Designing a minibinder against EccA1

An aspartate wedged between an arginine and a methionine, midway along an acid-rich helix, is the landmark of this site on EccA1, a protein of the mycobacterial ESX-1 secretion system. The binder was a 68-residue miniprotein.

Target sequence: MIIAGYSSDIDRLLETNEGLRSRFATRIEFDTYSPEELLEIANVIAAADDSALTAEAAENFLQAAKQLEQRMLRGRRALDVAGNGRYARQLVEASEQCRDMRLAQVLDIDTLDEDRLREINGSDMAEAIAAVHAHLNMRE

Starting binder: MNMDELLEVIKARFEDDFRIEVEKENGAYTVYVYNKKTGKEYVFFLPPGYGQSKEPHKVLMMLIRARR

In silico complex, binder last:
Amino acid sequence: MIIAGYSSDIDRLLETNEGLRSRFATRIEFDTYSPEELLEIANVIAAADDSALTAEAAENFLQAAKQLEQRMLRGRRALDVAGNGRYARQLVEASEQCRDMRLAQVLDIDTLDEDRLREINGSDMAEAIAAVHAHLNMRE
Amino acid sequence: MNMDELLEVIKARFEDDFRIEVEKENGAYTVYVYNKKTGKEYVFFLPPGYGQSKEPHKVLMMLIRARR
């Protein structure tokens, strides 16, 4: 039981202690996470960047992770080939770049409130998923 | 897409209100911003590599907020 999971207290401890974070970050990268756990990780990463996933972005993320969990690539689950824990970080970072490009082109940008400026919407995440999955299929 | 594309879109979008110059060195970018209305100057350092997503967003947010 205790070894199978980590509490939110452990996560908070890692956020406040860089030395411990470095050691646990390596172990977290090797863990296999469920799509739902990956989404929780993605929300934490986004919040650290002062970003927030919309419900549609979160749903797109979850669907993409579930598809990779059920797909096989060369005898391994595609989610594991994608890096599993690193997959969440890759998608958040890619989607933040998509958001920034979208915001730079929004016609009524001066009318958007702060919440809208921080959001990663469904189209941002869909575009990020397409880009990350395209690299996954290309193989070295 | 890439940083070059994003910065070009930002320059074009905000040049009526700001003078924006971009220097690229060793994959890193320095963005100089002069607000034509207030006379204030800003400098942003965008390090090389992907995954430094906060700095481009900061440039964009400052420009939006400064324009209103």
């Amino acid at each position: 039981m205790i070894i199978a999971g980590y509490s939110s207290d452990i996560d908070r401890l890692l956020e406040t202690n860089e030395g411990l974070r470095s050691r646990f970050a390596t172990r977290i990268e090797f863990d296999t996470y469920s799509p739902e756990e990956l989404l929780e990780i993605a929300n934490v990463i986004a919040a650290a960047d002062d970003s927030a996933l919309t419900a549609e972005a979160a749903e797109n993320f979850l669907q993409a992770a579930k598809q990779l969990e059920q797909r096989m690539l060369r005898g391994r689950r595609a989610l594991d080939v994608a890096g599993n824990g690193r997959y969440a970080r890759q998608l958040v970072e890619a989607s933040e770049q998509c958001r920034d490009m979208r915001l730079a082109q929004v016609l009524d940008i001066d009318t958007l409130d702060e919440d809208r400026l921080r959001e990663i919407n469904g189209s941002d995440m869909a575009e990020a998923i397409a880009a990350v999955h395209a690299h996954l299929n290309m193989r070295e | 897409m890439n940083m070059d594309e994003l910065l070009e879109v930002i320059k074009a979008r905000f040049e009526d209100d700001f003078r924006i110059e971009v220097e690229k060195e060793n994959g890193a970018y320095t963005v100089y911003v002069y607000n034509k209305k207030t006379g204030k100057e800003y400098v942003f350092f965008l390090p090389p590599g992907y995954g430094q997503s906060k700095e481009p967003h900061k440039v964009l947010m400052m420009l939006i907020r400064a324009r209103r």

Every structure and outcome here was predicted by computation, and none was measured. Each step mutated the baseline, meaning the best design so far, and was compared with it. The first baseline was the starting binder, which could not be placed on the target with confidence.

Step 1. His57Arg, in the binder's second helix, made the modelled interaction weaker. Arginine is longer than histidine and reliably positive, which might seem a good match for an acidic surface. Neither version settled into a trustworthy position, however, so there were no contacts to explain the loss. His57 stayed.

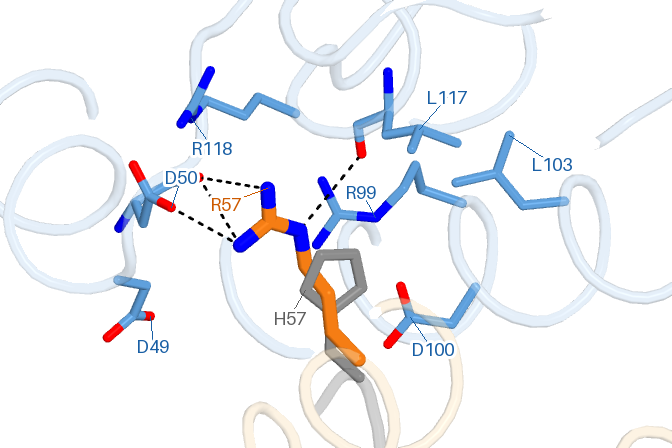
His57Arg near the target's Asp49, Arg99 and Asp100, with the old side chain in gray, the new one in orange and target residues in blue. Throughout, dashed lines are the polar contacts of just the one model drawn; the text counts only contacts that most of the models share.

Step 2. Asp17Ser, in the binder's first helix, left the modelled interaction about the same. The serine found no consistent partner on the target. Removing a negative charge apparently did little this far from the target's surface, and the mutation was not kept.

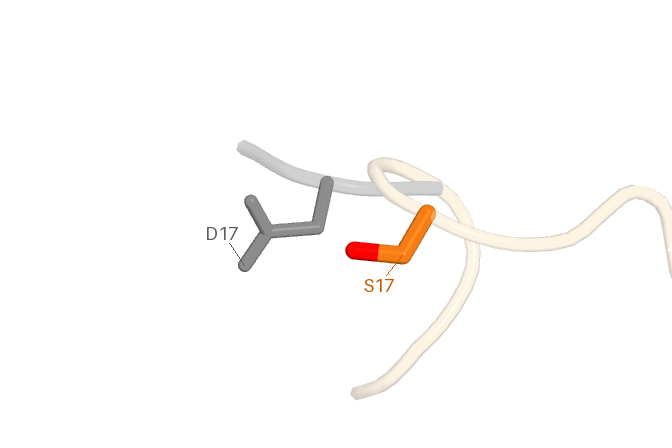
Asp17Ser, with no target residue close enough to be drawn.

Step 3. With Ser53His, in the second helix, the modelled interaction got stronger. The binder now had a credible placement, in which His53 hydrogen bonded to the target's Asp49 and Glu96 and lay against Glu93, Glu96 and Gln97. Histidine reaches farther than serine and can donate hydrogen bonds to carboxylates, which plausibly helped anchor it among these acids. This became the baseline.

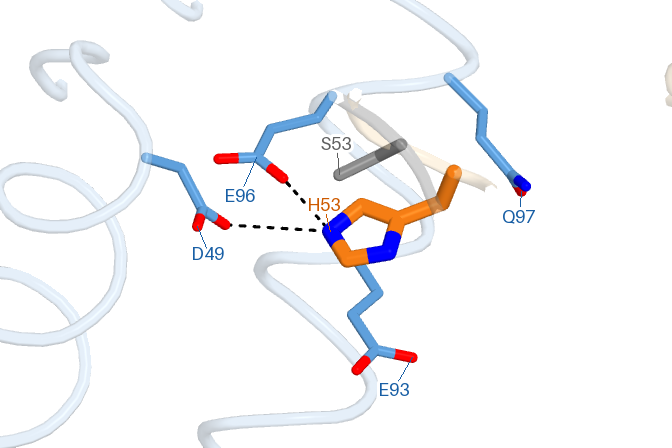
Ser53His with the target's Asp49, Glu93, Glu96 and Gln97.

Step 4. Arg65Lys, late in the second helix, made no real difference to the modelled interaction. Arg65 had formed a salt bridge with the target's Glu114 while sitting close to the like charge of its Arg118. Lysine made no lasting contact, so the loss of an attraction may have been offset by relief from a repulsion. The baseline kept arginine.

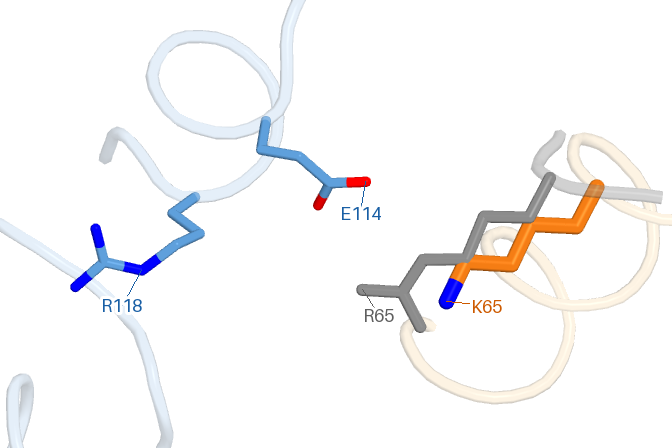
Arg65Lys with the target's Glu114 and Arg118.

Step 5. The modelled interaction became much weaker with Met61Tyr. Met61, on the second helix, had rested against the target's Glu114 and Leu117, whereas the tyrosine variant could no longer be placed reliably. A likely reading is that a flexible methionine could follow this surface and a broad, rigid ring could not. Met61 was retained.

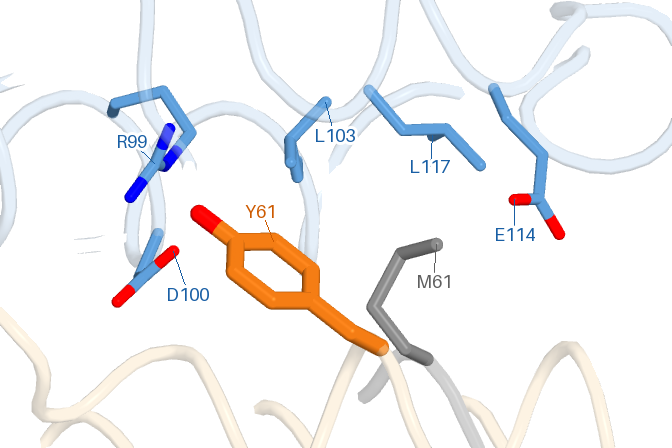
Met61Tyr, laid onto the earlier design's pose, with the target's Leu103, Glu114 and Leu117.

Step 6. Leu60Met, one residue earlier, weakened the modelled interaction. Leucine had sat against the target's Asp100 and Ala104, and methionine touched both of these plus Leu103. Elsewhere, the binder's His53 lost its hydrogen bond to Asp49 and its packing against Glu96. The longer side chain may have nudged the helix out of place, and Leu60 remained.

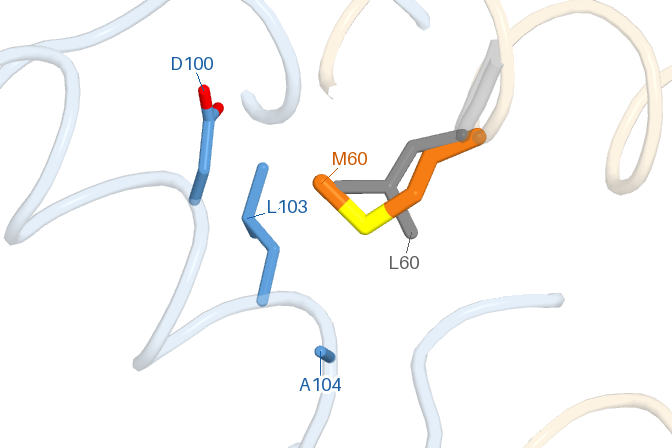
Leu60Met with the target's Asp100, Leu103 and Ala104.

Step 7. Pro56Ala, early in the second helix, gave a stronger modelled interaction. Proline had only grazed the target's Asp100, and alanine had no regular contact at all. The binder's His53 even lost its hydrogen bond to Asp49, and His57 its packing against Arg99, so the contacts did not account for the gain. Alanine restores the backbone NH that proline lacks and favors helices, so it may have improved the shape or stability of this one. It was carried forward.

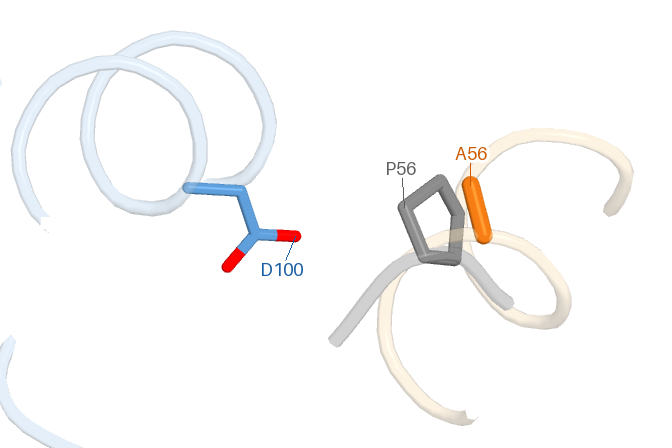
Pro56Ala beside the target's Asp100.

Step 8. Arg65Lys, tried on the new baseline, left the modelled interaction essentially unchanged. This time lysine preserved the salt bridge to the target's Glu114, although the binder's Lys54 came away from Asp49. Together with step 4, this suggested that the two positive residues were about interchangeable here and that this bridge was not decisive. Arg65 stayed.

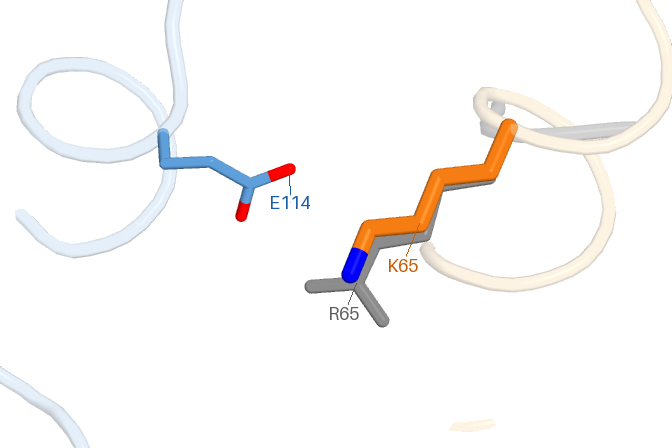
Arg65Lys with the target's Glu114.

Step 9. Tyr50Glu + Ile64Val produced a weaker modelled interaction. Tyr50, in the loop before the second helix, had hydrogen bonded to the target's Arg89 and leaned on Glu93. Glutamate made a salt bridge with Arg89 but brought its negative charge close to the target's Asp9 and Glu93. In the second helix, Ile64 had touched both Ile109 and Leu117, while the shorter valine reached only Ile109. The binder's Met1 picked up contacts with Gln97 and Glu127. Charge repulsion, reduced hydrophobic packing or both could explain the result, and neither mutation was kept.

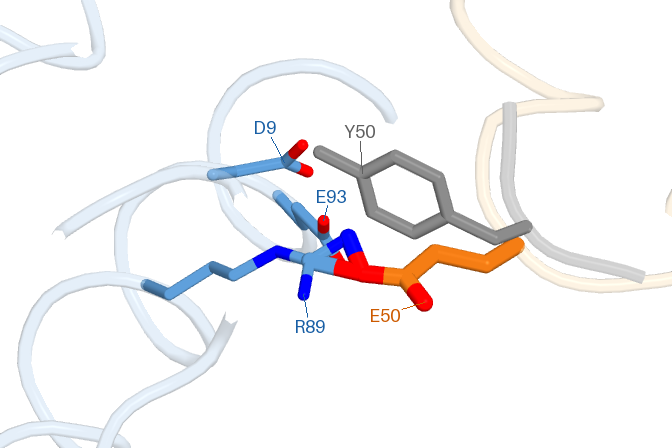
Tyr50Glu with the target's Asp9, Arg89 and Glu93.

Step 10. Tyr50His + His53Ser made the modelled interaction much stronger. His50 reversed the tyrosine's arrangement, packing against the target's Arg89 and hydrogen bonding to Glu93. In the baseline, His53 had lain along Glu96, Gln97 and Asp100, bonding to Asp100 and to the backbone of the other two. The restored serine bonded to the Glu93 backbone and to Gln97, and touched Glu96.

The rest of the interface shifted too. The binder's Met3 met Gln97, and His57 gained packing and a hydrogen bond with Arg99. Its Glu5 left Met101, Lys54 lost a salt bridge with Asp49, and Leu60 left Ala104. The pair may have let the binder seat itself better, but neither mutation can be credited alone. Both entered the baseline, undoing step 3, a reminder that a useful residue can become dispensable as its neighbors change.

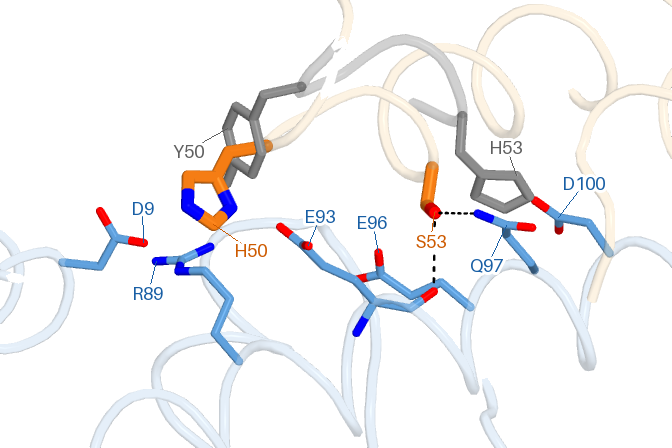
Tyr50His + His53Ser with the target's Arg89, Glu93, Glu96, Gln97 and Asp100.

Step 11. Under Met61Phe, the modelled interaction weakened sharply. Methionine had been resting on the target's Leu117. Phenylalanine touched Glu114 as well, but the binder's Arg68 lost its salt bridge to that same glutamate. Since tyrosine had also fared badly, the trouble was probably the ring's bulk and rigidity rather than a hydroxyl group. The baseline held.

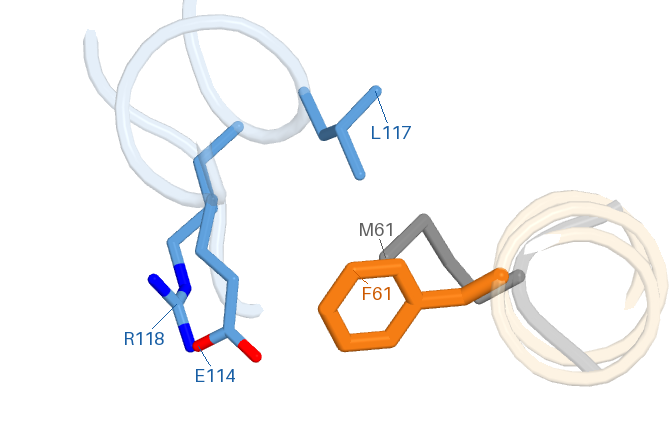
Met61Phe with the target's Glu114, Leu117 and Arg118.

Step 12. Met3Ile, at the start of the first helix, left the modelled interaction far weaker. Both side chains lay against the target's Gln97, so the direct contact explained little. The binder's Ser53, however, gave up its hydrogen bonds to Gln97 and the Glu93 backbone, now touching Gln97 and bonding to Glu96 instead of packing on it. Its Arg13 also came against Ala104. The stiffer, beta-branched isoleucine may have disturbed how both helices met the target, and it was discarded.

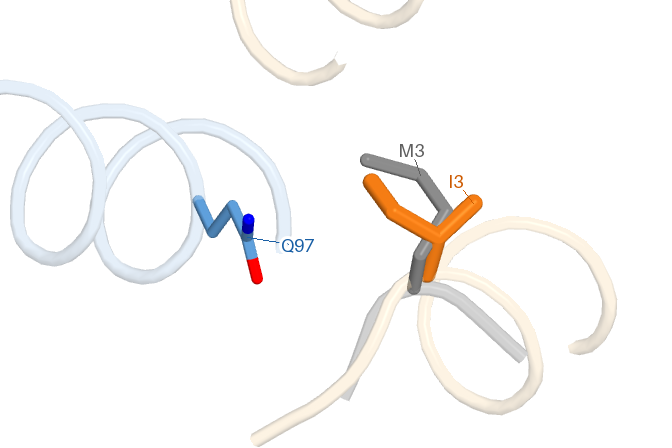
Met3Ile against the target's Gln97.

Step 13. A much weaker modelled interaction followed Leu60Asn. Leucine had packed against the target's Asp100 and Leu103, and with asparagine no dependable binding position emerged. The two are similar in size, which points to the loss of hydrophobic character, since a buried amide needs hydrogen-bond partners to repay the water it sheds. Leu60 was kept.

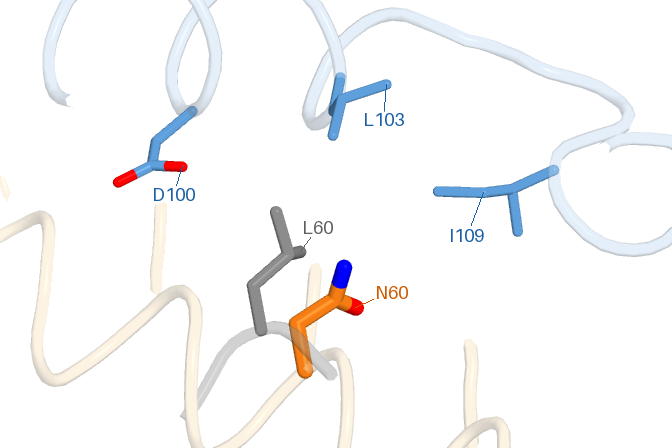
Leu60Asn with the target's Asp100, Leu103 and Ile109.

Step 14. His50Phe weakened the modelled interaction. The phenyl ring still lay against the target's Arg89 but could not reproduce histidine's hydrogen bond to Glu93. This suggested that the loop position benefited from a polar group as well as a flat ring, and His50 remained.

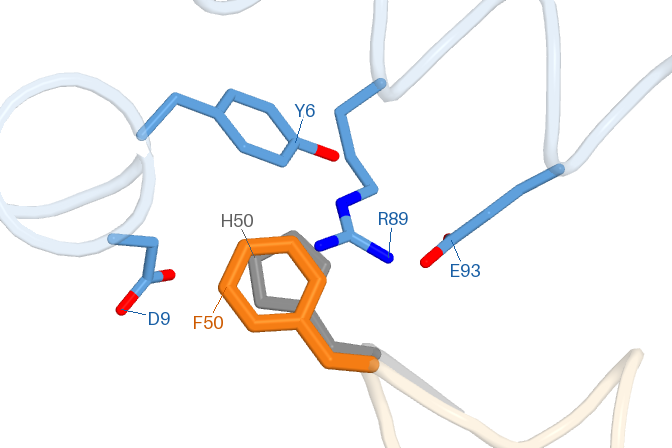
His50Phe with the target's Tyr6, Asp9, Arg89 and Glu93.

Step 15. With Leu60Phe, the modelled interaction came out weaker. Phenylalanine kept leucine's contacts with the target's Asp100 and Leu103 and extended to Ala104 and Ile109, while the backbone of the binder's Gly51 gained a hydrogen bond to Glu93. As with methionine, touching more of the target did not help. The spot seemed to suit leucine's compact, branched shape, and the baseline was unchanged.

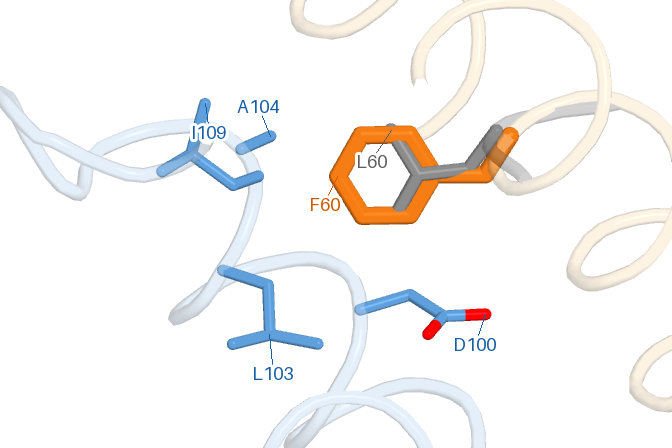
Leu60Phe with the target's Asp100, Leu103, Ala104 and Ile109.

Step 16. Arg13Lys, in the first helix, had no clear effect on the modelled interaction. Arginine had hydrogen bonded to the backbone of the target's Ala104, Val106 and Leu107, where a helix runs into a loop, and had packed against Ile109. Lysine kept the bond to Val106 and lay against Ala104 and Ile109. A long, positive side chain near the exposed carbonyls of a helix end was apparently enough in either form. Arg13 stayed.

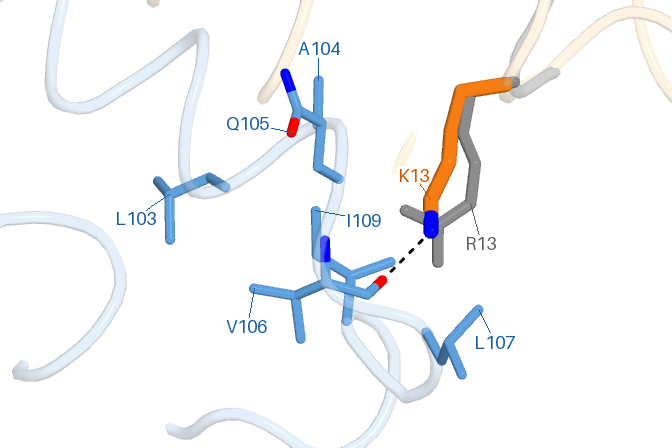
Arg13Lys with the target's Ala104, Val106, Leu107 and Ile109.

The best design overall was the one from step 10, which differed from the start only by Tyr50His + Pro56Ala. Its modelled interaction was much stronger than the starting binder's, and its interface was predicted with confidence.

Final binder: MNMDELLEVIKARFEDDFRIEVEKENGAYTVYVYNKKTGKEYVFFLPPGHGQSKEAHKVLMMLIRARR

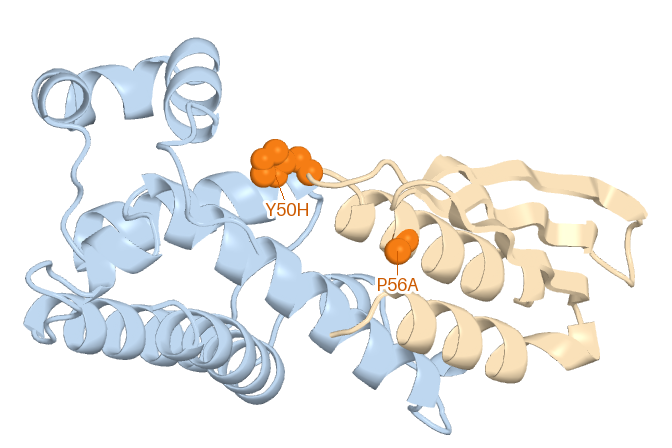
The final complex, with the target in pale blue, the binder in pale orange and the side chains changed from the start as orange spheres.

For this target, the predictions favored a well-fitted hydrophobic face with polar contacts around it. On the binder's second helix, that meant leucine at 60 against the target's Asp100 and Leu103, flexible methionine at 61 against Leu117, and alanine rather than proline at 56. Ile64 extended the face to Ile109 and Leu117, though it was never mutated alone. On the first helix, methionine at 3 was preferred against Gln97, while the untested Leu6 and Val9 covered Met101.

Among the binder's polar residues, the models favored histidine at 50, packing on the target's Arg89 and bonding to Glu93, together with a small serine at 53. His57 engaged Arg99 and Asp100. Arginine and lysine did about equally well at 13, by the target's helix end, and at 65, near Glu114. The untested Arg67 and Arg68 added salt bridges to Asp110 and Glu114.

The predictions argued most strongly against aromatic rings at binder position 61, a polar amide at 60 and isoleucine at 3. They also disfavored longer or bulkier hydrophobes at 60, phenylalanine at 50 and, less certainly, an acid at 50, valine at 64 or arginine at 57. In these models, a side chain that fitted its spot tended to count for more than one that touched extra residues.